ClpS is the adapter protein that delivers N-end rule substrates to the ATP-dependent Clp protease. The site addressed here, with a nanobody (VHH), was a largely hydrophobic patch formed by two helices and the loops beside them.

Target sequence: MTDSNVALKPKTVTKPKPEKPRLYKVLLLNDDYTPREFVTLVLKAVFRMSEETGRRVMMTAHKFGTAVVVVCTRDIAETKAKEAIDLAKDAGFPLMFTTEPEE

Starting nanobody: QVQLVESGGALVQPGGSLRLSCAASGFTLALYNMRWYRQAPGKEREWVAYIGNFPSTTSYEDSVKGRFTISRDDARNTVYLQMNSLKPEDTAVYYCAKLRVRDGEDEVDSWGQGTQVTVSS

Modelled complex:
């Protein structure tokens, strides 16, 4: 009984190129229940927007269903999205933010 | 860190007026509904006045209607209670409370330390 062939050379390890840091979008989703002024206040409080920018982002979500709020690292995007969702939940509103990769 | 600091409590004569302030820090007041409560010696803490922002609304416990007015200054992160026509039965420690909604109902999320109001001759 012969042993199977041993691999005759070390596996050539081509290390994957370091992946570039992946950026994530935070998206504001439109809904029919959350007051527009409340949405604007959340954008100002959590995402540090001016009144003008916050209103513009809120109206974009209203018109098109979603709006990009910010692009940042995954950890920051998820933390800020959760913070905004929790503020809305505490106020009794279904306001939703999601995160997705930028590409 | 959430903090609520009440001030303005004093000794006043019956029929007098007093304005309480509740300075909020660690959160954006404009996003939250707020209440004043009071607790007289030997009694349970009871709500006095409510102010909401979405929608803008106020409501009052029956014994204070027409005498007390709750208001808010969201730019200064402060809630007020204007108390007129004070009576001895208004003697209590007054507390400001930050609310949150759970299962469709407001519940207290945080309390202030309280301010003493004493109404006596």
């Amino acid at each position: 009984m012969t042993d199977s062939n041993v691999a005759l050379k070390p596996k050539t390890v081509t290390k994957p190129k370091p992946e570039k840091p992946r950026l994530y979008k935070v998206l504001l989703l439109n809904d029919d229940y959350t007051p527009r002024e409340f949405v604007t206040l959340v954008l100002k409080a959590v995402f540090r927007m001016s009144e003008e920018t916050g209103r513009r982002v809120m109206m974009t979500a209203h018109k098109f269903g979603t709006a990009v709020v910010v692009v940042c690292t995954r950890d920051i995007a998820e933390t800020k999205a959760k913070e905004a969702i929790d503020l809305a939940k505490d106020a009794g509103f279904p306001l939703m933010f999601t995160t997705e990769p930028e590409e | 860190q959430v903090q609520l600091v009440e001030s303005g409590g004093a000794l006043v004569q019956p029929g007098g007026s007093l304005r309480l302030s509740c300075a909020a820090s660690g959160f954006t007041l404009a996003l939250y509904n707020m209440r004043w409560y009071r607790q007289a010696p030997g009694k349970e803490r009871e709500w006095v006045a409510y102010i909401g922002n979405f929608p803008s609304t106020t409501s009052y416990e029956d014994s204070v209607k027409g005498r007390f007015t709750i208001s808010r200054d969201d730019a200064r992160n402060t809630v007020y209670l204007q108390m007129n026509s004070l009576k001895p039965e208004d003697t209590a420690v007054y507390y400001c409370a930050k609310l949150r909604v759970r299962d469709g109902e407001d519940e207290v999320d945080s309390w202030g330390q309280g301010t003493q109001v004493t109404v006596s001759s």

Residues are numbered sequentially along each chain, not by an antibody scheme. On ClpS, the helices supplied Glu37, Phe38, Leu41, Val42, Ala45, Leu87, Lys89, Asp90 and Ala91, and the loops supplied Pro35, Gly92 and Phe93. Every structure and binding outcome described here was computed, not measured.

In the starting nanobody's CDR1, Ala30 lay against target Leu41, Leu31 against target Phe38, Leu41 and Leu87, and Tyr32 against target Leu87. Phe54 of CDR2 sat among target Pro35, Glu37, Phe38, Leu41 and Phe93. CDR3 gathered around target Asp90: Arg100 rested on it, Arg102 formed a salt bridge with it, and Val101 made a backbone-to-backbone hydrogen bond to it while covering target Asp90, Ala91 and Gly92. Each trial was made from, and compared with, the best design so far, called the parent sequence.

## Trial 1: Positions 54 and 100

Phe54Ile/Arg100Gly was predicted to diminish binding sharply. The variant could not be placed reliably on ClpS, so its new contacts were unknown. Isoleucine lacks the flat ring that had lain against target Phe38 and Phe93, and glycine removed the side chain resting on target Asp90, possibly loosening CDR3 as well.

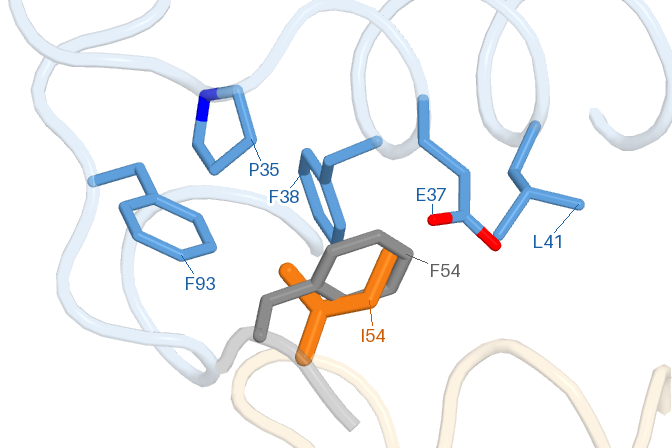
Phe54Ile, with the old side chain in gray, the new one in orange, and target Pro35, Glu37, Phe38, Leu41 and Phe93 in blue. Only one of the repeated predictions is pictured each time, with dashes for its possible hydrogen bonds; the discussion ignores those that don't recur across predictions.

## Trial 2: Positions 100 and 101

The CDR3 pair Arg100Gln/Val101Tyr was predicted to impair binding. Gln100 still leaned on target Asp90. Tyr101 kept the backbone hydrogen bond and the contacts with target Ala91 and Gly92, but stopped packing against Asp90. The unchanged binder Arg102 also lost its salt bridge, which suggested that changes in this loop can disturb a neighbour.

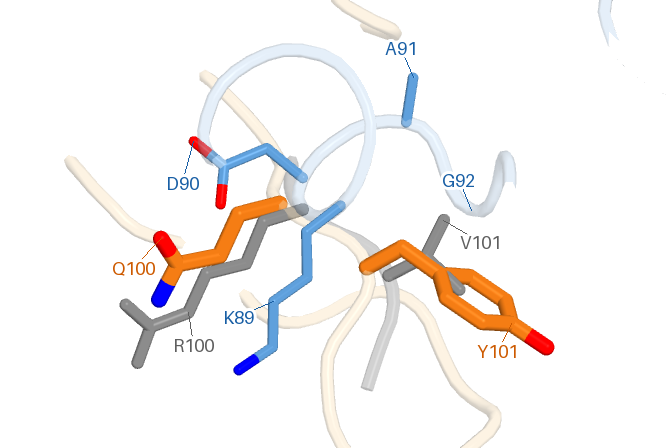
Val101Tyr and Arg100Gln beside target Lys89, Asp90, Ala91 and Gly92.

## Trial 3: Positions 31, 54 and 101

With Leu31Lys/Phe54Met/Val101His, predicted binding fell steeply, and no dependable complex emerged. Lysine brought a charge to a position that had faced the hydrophobic target residues Phe38, Leu41 and Leu87, a plausible penalty. However, losing the ring at binder position 54 or making position 101 more polar could have mattered just as much.

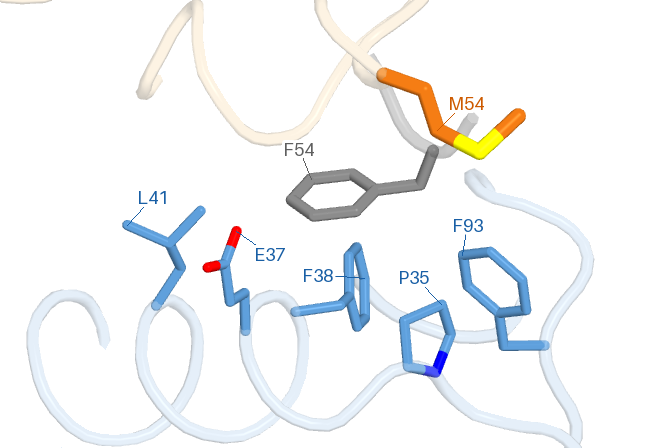
Phe54Met, with the variant laid onto the parent's pose, near target Pro35, Glu37, Phe38, Leu41 and Phe93.

## Trial 4: Positions 32 and 101

Tyr32Met/Val101Ile was predicted to improve binding, and this variant became the parent sequence. Ile101 preserved valine's backbone hydrogen bond and its packing against target Asp90, Ala91 and Gly92. Met32 only grazed target Leu87 and Asp90, whereas tyrosine had rested against Leu87. Isoleucine's extra carbon may have fitted the surface better while keeping the β-branched shape, but neither change was tried alone.

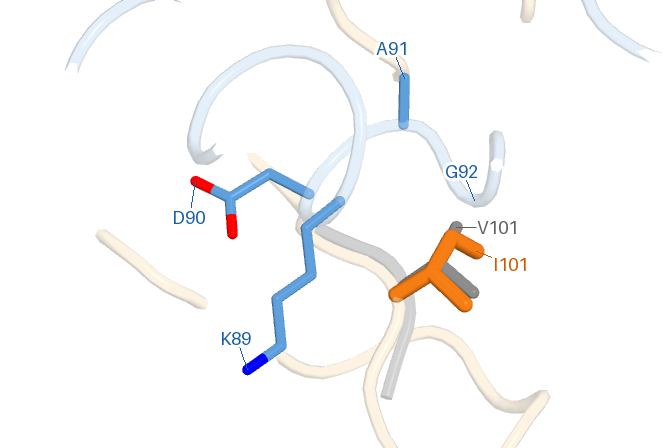
Val101Ile next to target Lys89, Asp90, Ala91 and Gly92.

## Trial 5: Positions 54, 101 and 102

Phe54Asp/Ile101His/Arg102His was predicted to impair binding severely, leaving the nanobody's placement uncertain. Aspartate would put a negative charge on a mostly nonpolar patch, close to target Glu37. Histidine, largely uncharged at neutral pH, was also unlikely to replace the salt bridge from binder Arg102 to target Asp90.

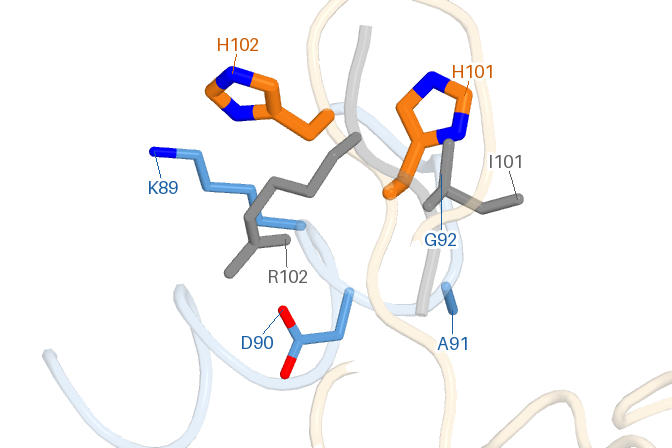
Ile101His and Arg102His with target Lys89, Asp90, Ala91 and Gly92.

## Trial 6: Positions 32, 101 and 109

Met32Tyr/Ile101Val/Asp109Ser, two reversions plus a new CDR3 change, was predicted to diminish binding greatly. Tyr32 only brushed target Leu87, and Val101 lost the backbone hydrogen bond, keeping just light contact with target Asp90 and Ala91. Binder Asp109 had been near the like-charged target Asp90, while Ser109 made no consistent contact.

Removing a repulsion might have been expected to help. Yet Val101 had made its hydrogen bond in the starting design, which differed only at position 109, so Asp109 may have supported the shape of CDR3.

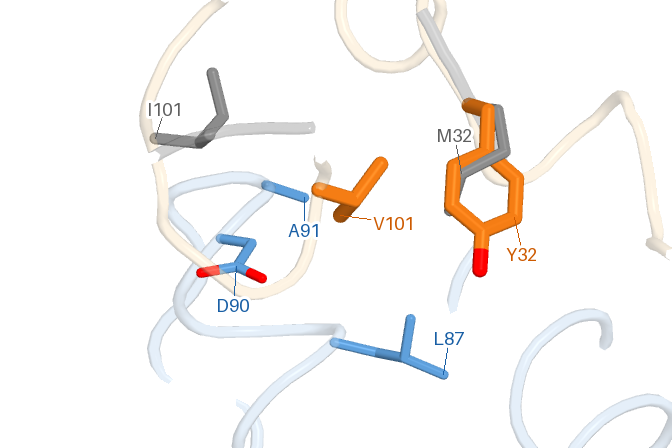
Ile101Val and Met32Tyr, with the old binder laid onto the new pose, beside target Leu87, Asp90 and Ala91.

## Trial 7: Positions 28 and 31

Thr28Leu/Leu31Phe was predicted to leave binding about the same and was not carried forward. Binder position 28 skimmed target Ala45 with either side chain. Phe31 kept leucine's contacts with target Phe38, Leu41 and Leu87 and extended to Val42 and Ala45. Meanwhile, binder Phe54 lost its packing against target Pro35, so a gain in one place may have been offset in another.

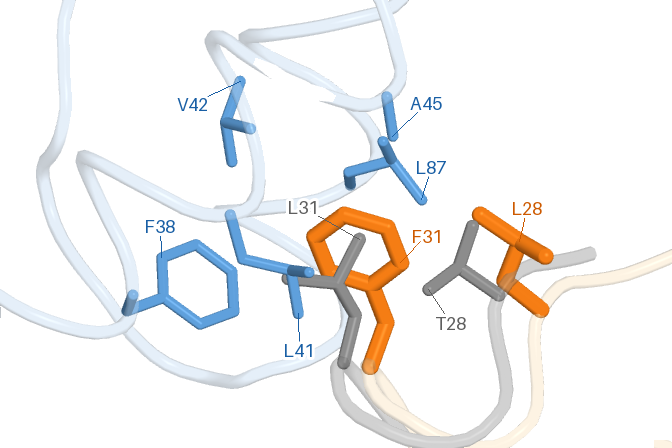
Leu31Phe and Thr28Leu with target Phe38, Leu41, Val42, Ala45 and Leu87.

## Trial 8: Positions 54, 101 and 102

Predicted binding was much diminished by Phe54Trp/Ile101Asn/Arg102Lys. Trp54 met the same target residues as phenylalanine had. Asn101 held the backbone hydrogen bond but lost target Ala91, and Lys102 made no lasting contact in place of arginine's salt bridge. Keeping the positive charge thus did not preserve the bridge here, perhaps because lysine is shorter and lacks the guanidinium group that pairs so well with a carboxylate.

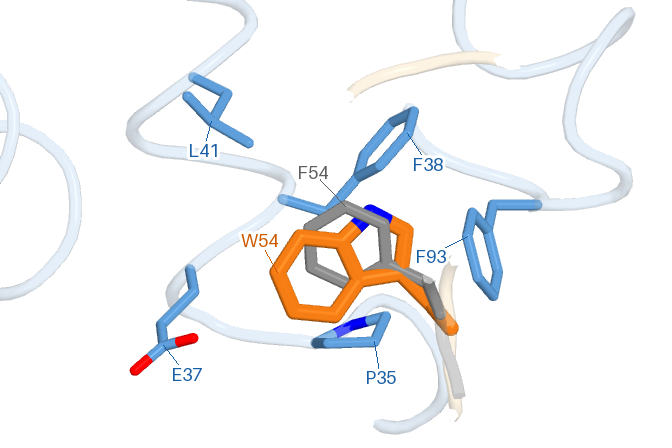
Phe54Trp among target Pro35, Glu37, Phe38, Leu41 and Phe93.

## Trial 9: Positions 54, 100 and 102

Phe54Trp/Arg100His/Arg102His was predicted to impair binding heavily, and it gave no trustworthy bound arrangement. Both binder arginines that had engaged target Asp90 were replaced by shorter, mostly neutral side chains. Since tryptophan had occupied its site in trial 8, the histidines were reasonable suspects, although the larger ring could also have carried a cost.

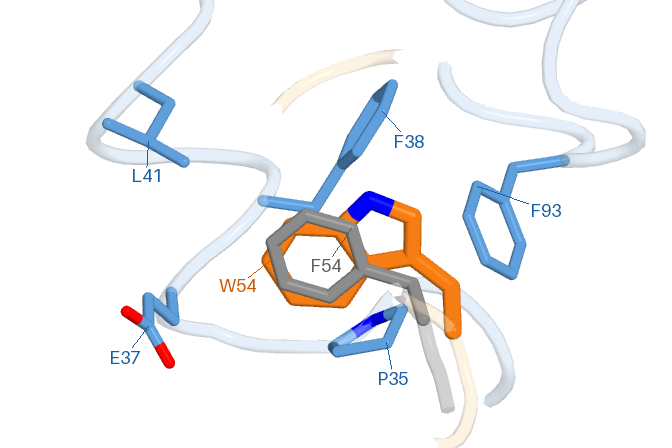
Phe54Trp shown with target Pro35, Glu37, Phe38, Leu41 and Phe93.

## Trial 10: Positions 31 and 54

Leu31Ile/Phe54Tyr was predicted to diminish binding drastically, with no clear docking position. Both changes were chemically modest, but both altered residues that had pressed on target Phe38 and Leu41. Isoleucine branches closer to the backbone than leucine, and tyrosine adds a hydroxyl that is costly to bury without a partner. Either could have spoiled a close fit.

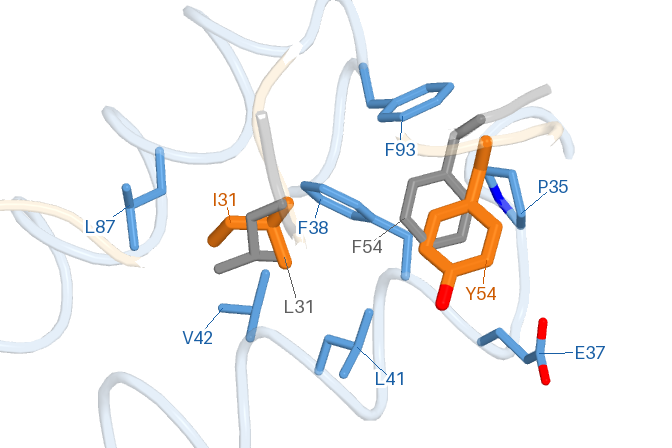
Phe54Tyr and Leu31Ile near target Pro35, Glu37, Phe38, Leu41, Val42, Leu87 and Phe93.

## Trial 11: Positions 100 and 101

Placing aromatics in CDR3 through Arg100Trp/Ile101Phe was predicted to impair binding. Trp100 still lay against target Asp90, though without a complementary charge. Phe101 retained the backbone hydrogen bond but packed only against target Gly92, giving up Asp90 and Ala91. As with tyrosine in trial 2, a ring seemed to follow this surface less well than a compact branched side chain.

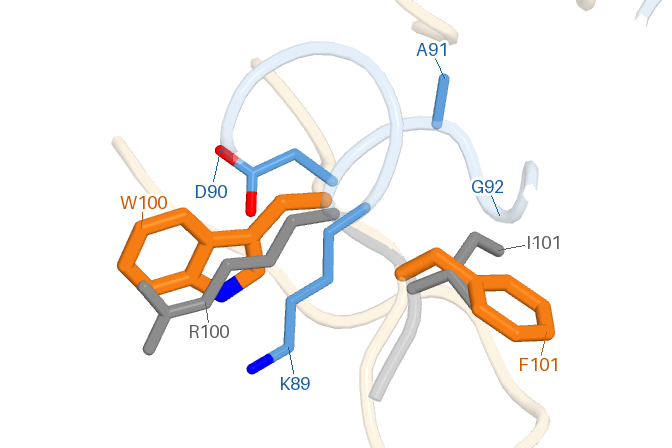
Ile101Phe and Arg100Trp beside target Lys89, Asp90, Ala91 and Gly92.

## Trial 12: Positions 54 and 100

For Phe54His/Arg100His, the prediction was strongly impaired binding and no well-defined complex. Histidine kept a ring at binder position 54, but a smaller, more polar one that probably suited target Phe38 and Phe93 less well. The second change also removed most of position 100's positive charge beside target Asp90.

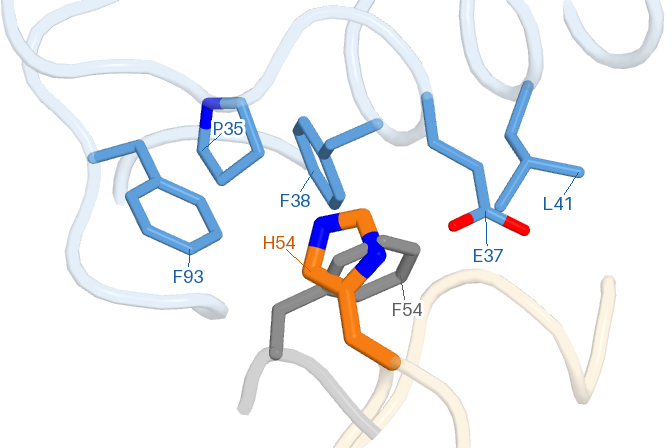
Phe54His with target Pro35, Glu37, Phe38, Leu41 and Phe93.

## Trial 13: Positions 30, 100 and 101

Ala30Tyr/Arg100Phe/Ile101Leu was predicted to diminish binding severely. No reliable placement was found, even with binder Phe54 intact. Tyrosine may have crowded target Leu41, which alanine had only lightly touched. In CDR3, phenylalanine removed a charge next to target Asp90, and leucine gave up the β-branching at position 101. Their effects could not be separated.

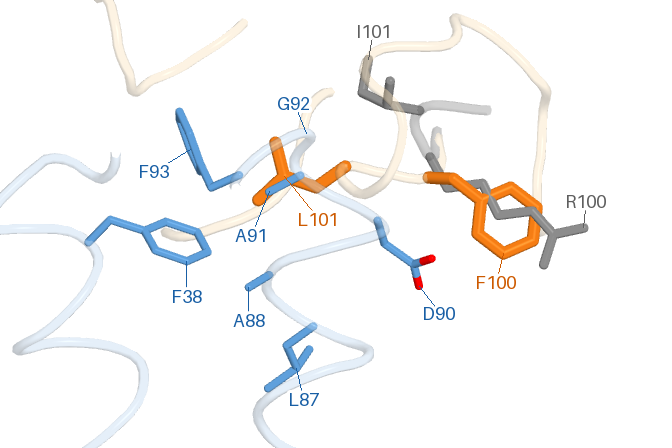
Ile101Leu and Arg100Phe, with the variant laid onto the parent's pose, near target Phe38, Leu87, Asp90, Ala91, Gly92 and Phe93.

## Trial 14: Positions 32, 54 and 102

Together, Met32Lys/Phe54Ile/Arg102Thr were predicted to impair binding greatly, and the bound geometry remained unresolved. Isoleucine again removed the CDR2 ring, threonine could not form a salt bridge with target Asp90, and lysine introduced a charge where methionine had bordered target Leu87. Any attraction between that lysine and Asp90 was apparently too little to compensate.

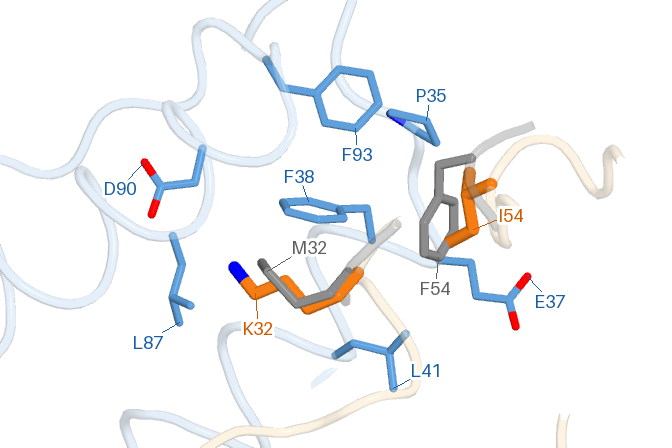
Phe54Ile and Met32Lys, with the variant laid onto the parent's pose, near target Pro35, Glu37, Phe38, Leu41, Leu87, Asp90 and Phe93.

## Trial 15: Positions 54 and 101

Phe54Thr/Ile101His was predicted to diminish binding by a wide margin. The small Thr54 made only glancing contact with target Pro35, Glu37, Phe38 and Phe93 and no longer reached Leu41. His101 kept the backbone hydrogen bond but packed against target Gly92 alone. Binder Leu31 gained contact with target Val42, which seemingly could not make up for thinner packing in the other loops.

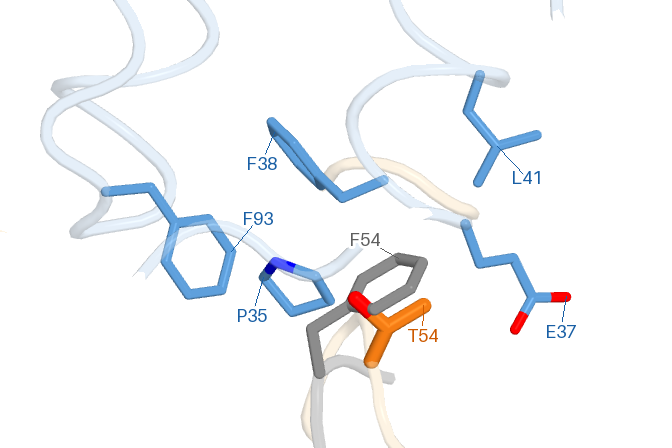
Phe54Thr among target Pro35, Glu37, Phe38, Leu41 and Phe93.

## Trial 16: Positions 29, 31 and 32

The CDR1 combination Leu29Ile/Leu31Phe/Met32Tyr was predicted to boost binding, and all three changes were kept. Phe31 again added target Val42 and Ala45 to leucine's contacts, and Tyr32 settled against target Leu87 and Asp90, which methionine had only grazed. Binder position 29 had no steady contact before or after.

Phe31 had brought no net gain alongside Leu28 in trial 7. The benefit here may therefore have come from Tyr32, from the adjacent rings working together, or from an indirect effect of Ile29 on the loop.

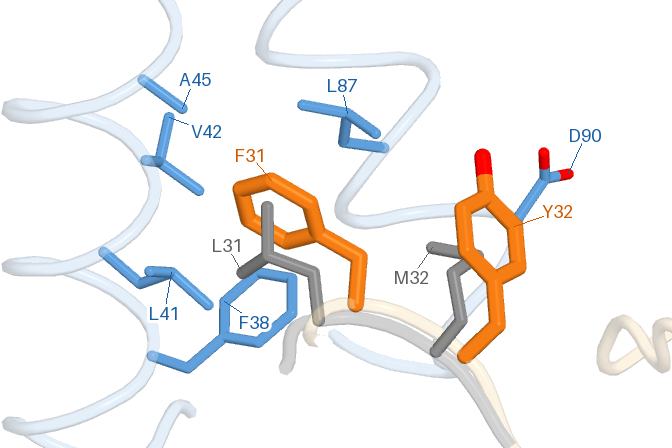
Leu31Phe and Met32Tyr beside target Phe38, Leu41, Val42, Ala45, Leu87 and Asp90.

## The resulting design

The trial 16 variant was the best overall, predicted to bind far better than the starting nanobody, with a confidently modelled interface. Its net changes were Leu29Ile/Leu31Phe/Val101Ile, since position 32 had returned to tyrosine.

Final nanobody: QVQLVESGGALVQPGGSLRLSCAASGFTIAFYNMRWYRQAPGKEREWVAYIGNFPSTTSYEDSVKGRFTISRDDARNTVYLQMNSLKPEDTAVYYCAKLRIRDGEDEVDSWGQGTQVTVSS

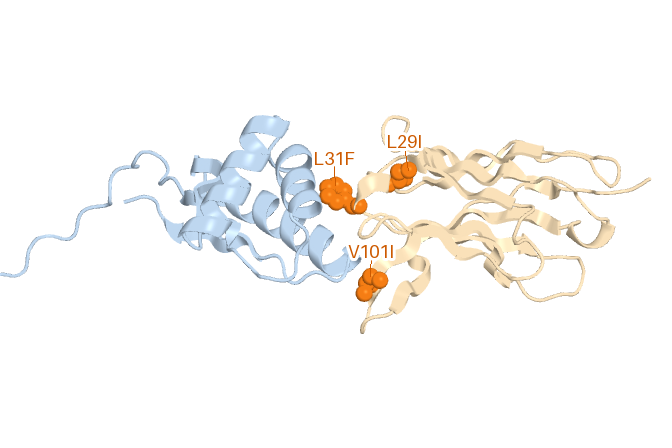
The whole final complex, with ClpS in pale blue, the nanobody in pale orange, and the side chains that differ from the start as orange spheres.

Against the hydrophobic face of ClpS, the predictions favored aromatic binder residues: Phe31 spanning target Phe38, Leu41, Val42, Ala45 and Leu87; Tyr32 over target Leu87 and Asp90; and Phe54 against target Glu37, Phe38, Leu41 and Phe93. Every variant that replaced Phe54, even with another aromatic, was predicted to bind far worse, though each carried other changes too.

Around target Asp90, they favored a β-branched hydrophobic residue at binder position 101, preferably isoleucine, making the backbone hydrogen bond and covering target Ala91 and Gly92. The preferred flanking residues were arginines, with Arg100 packing against Asp90 and Arg102 forming the salt bridge.

With the caution that changes always came in groups, the predictions argued against charged or small polar residues on the hydrophobic patch, rings at binder position 101, replacing either arginine, and removing binder Asp109 merely because it lay near a like charge.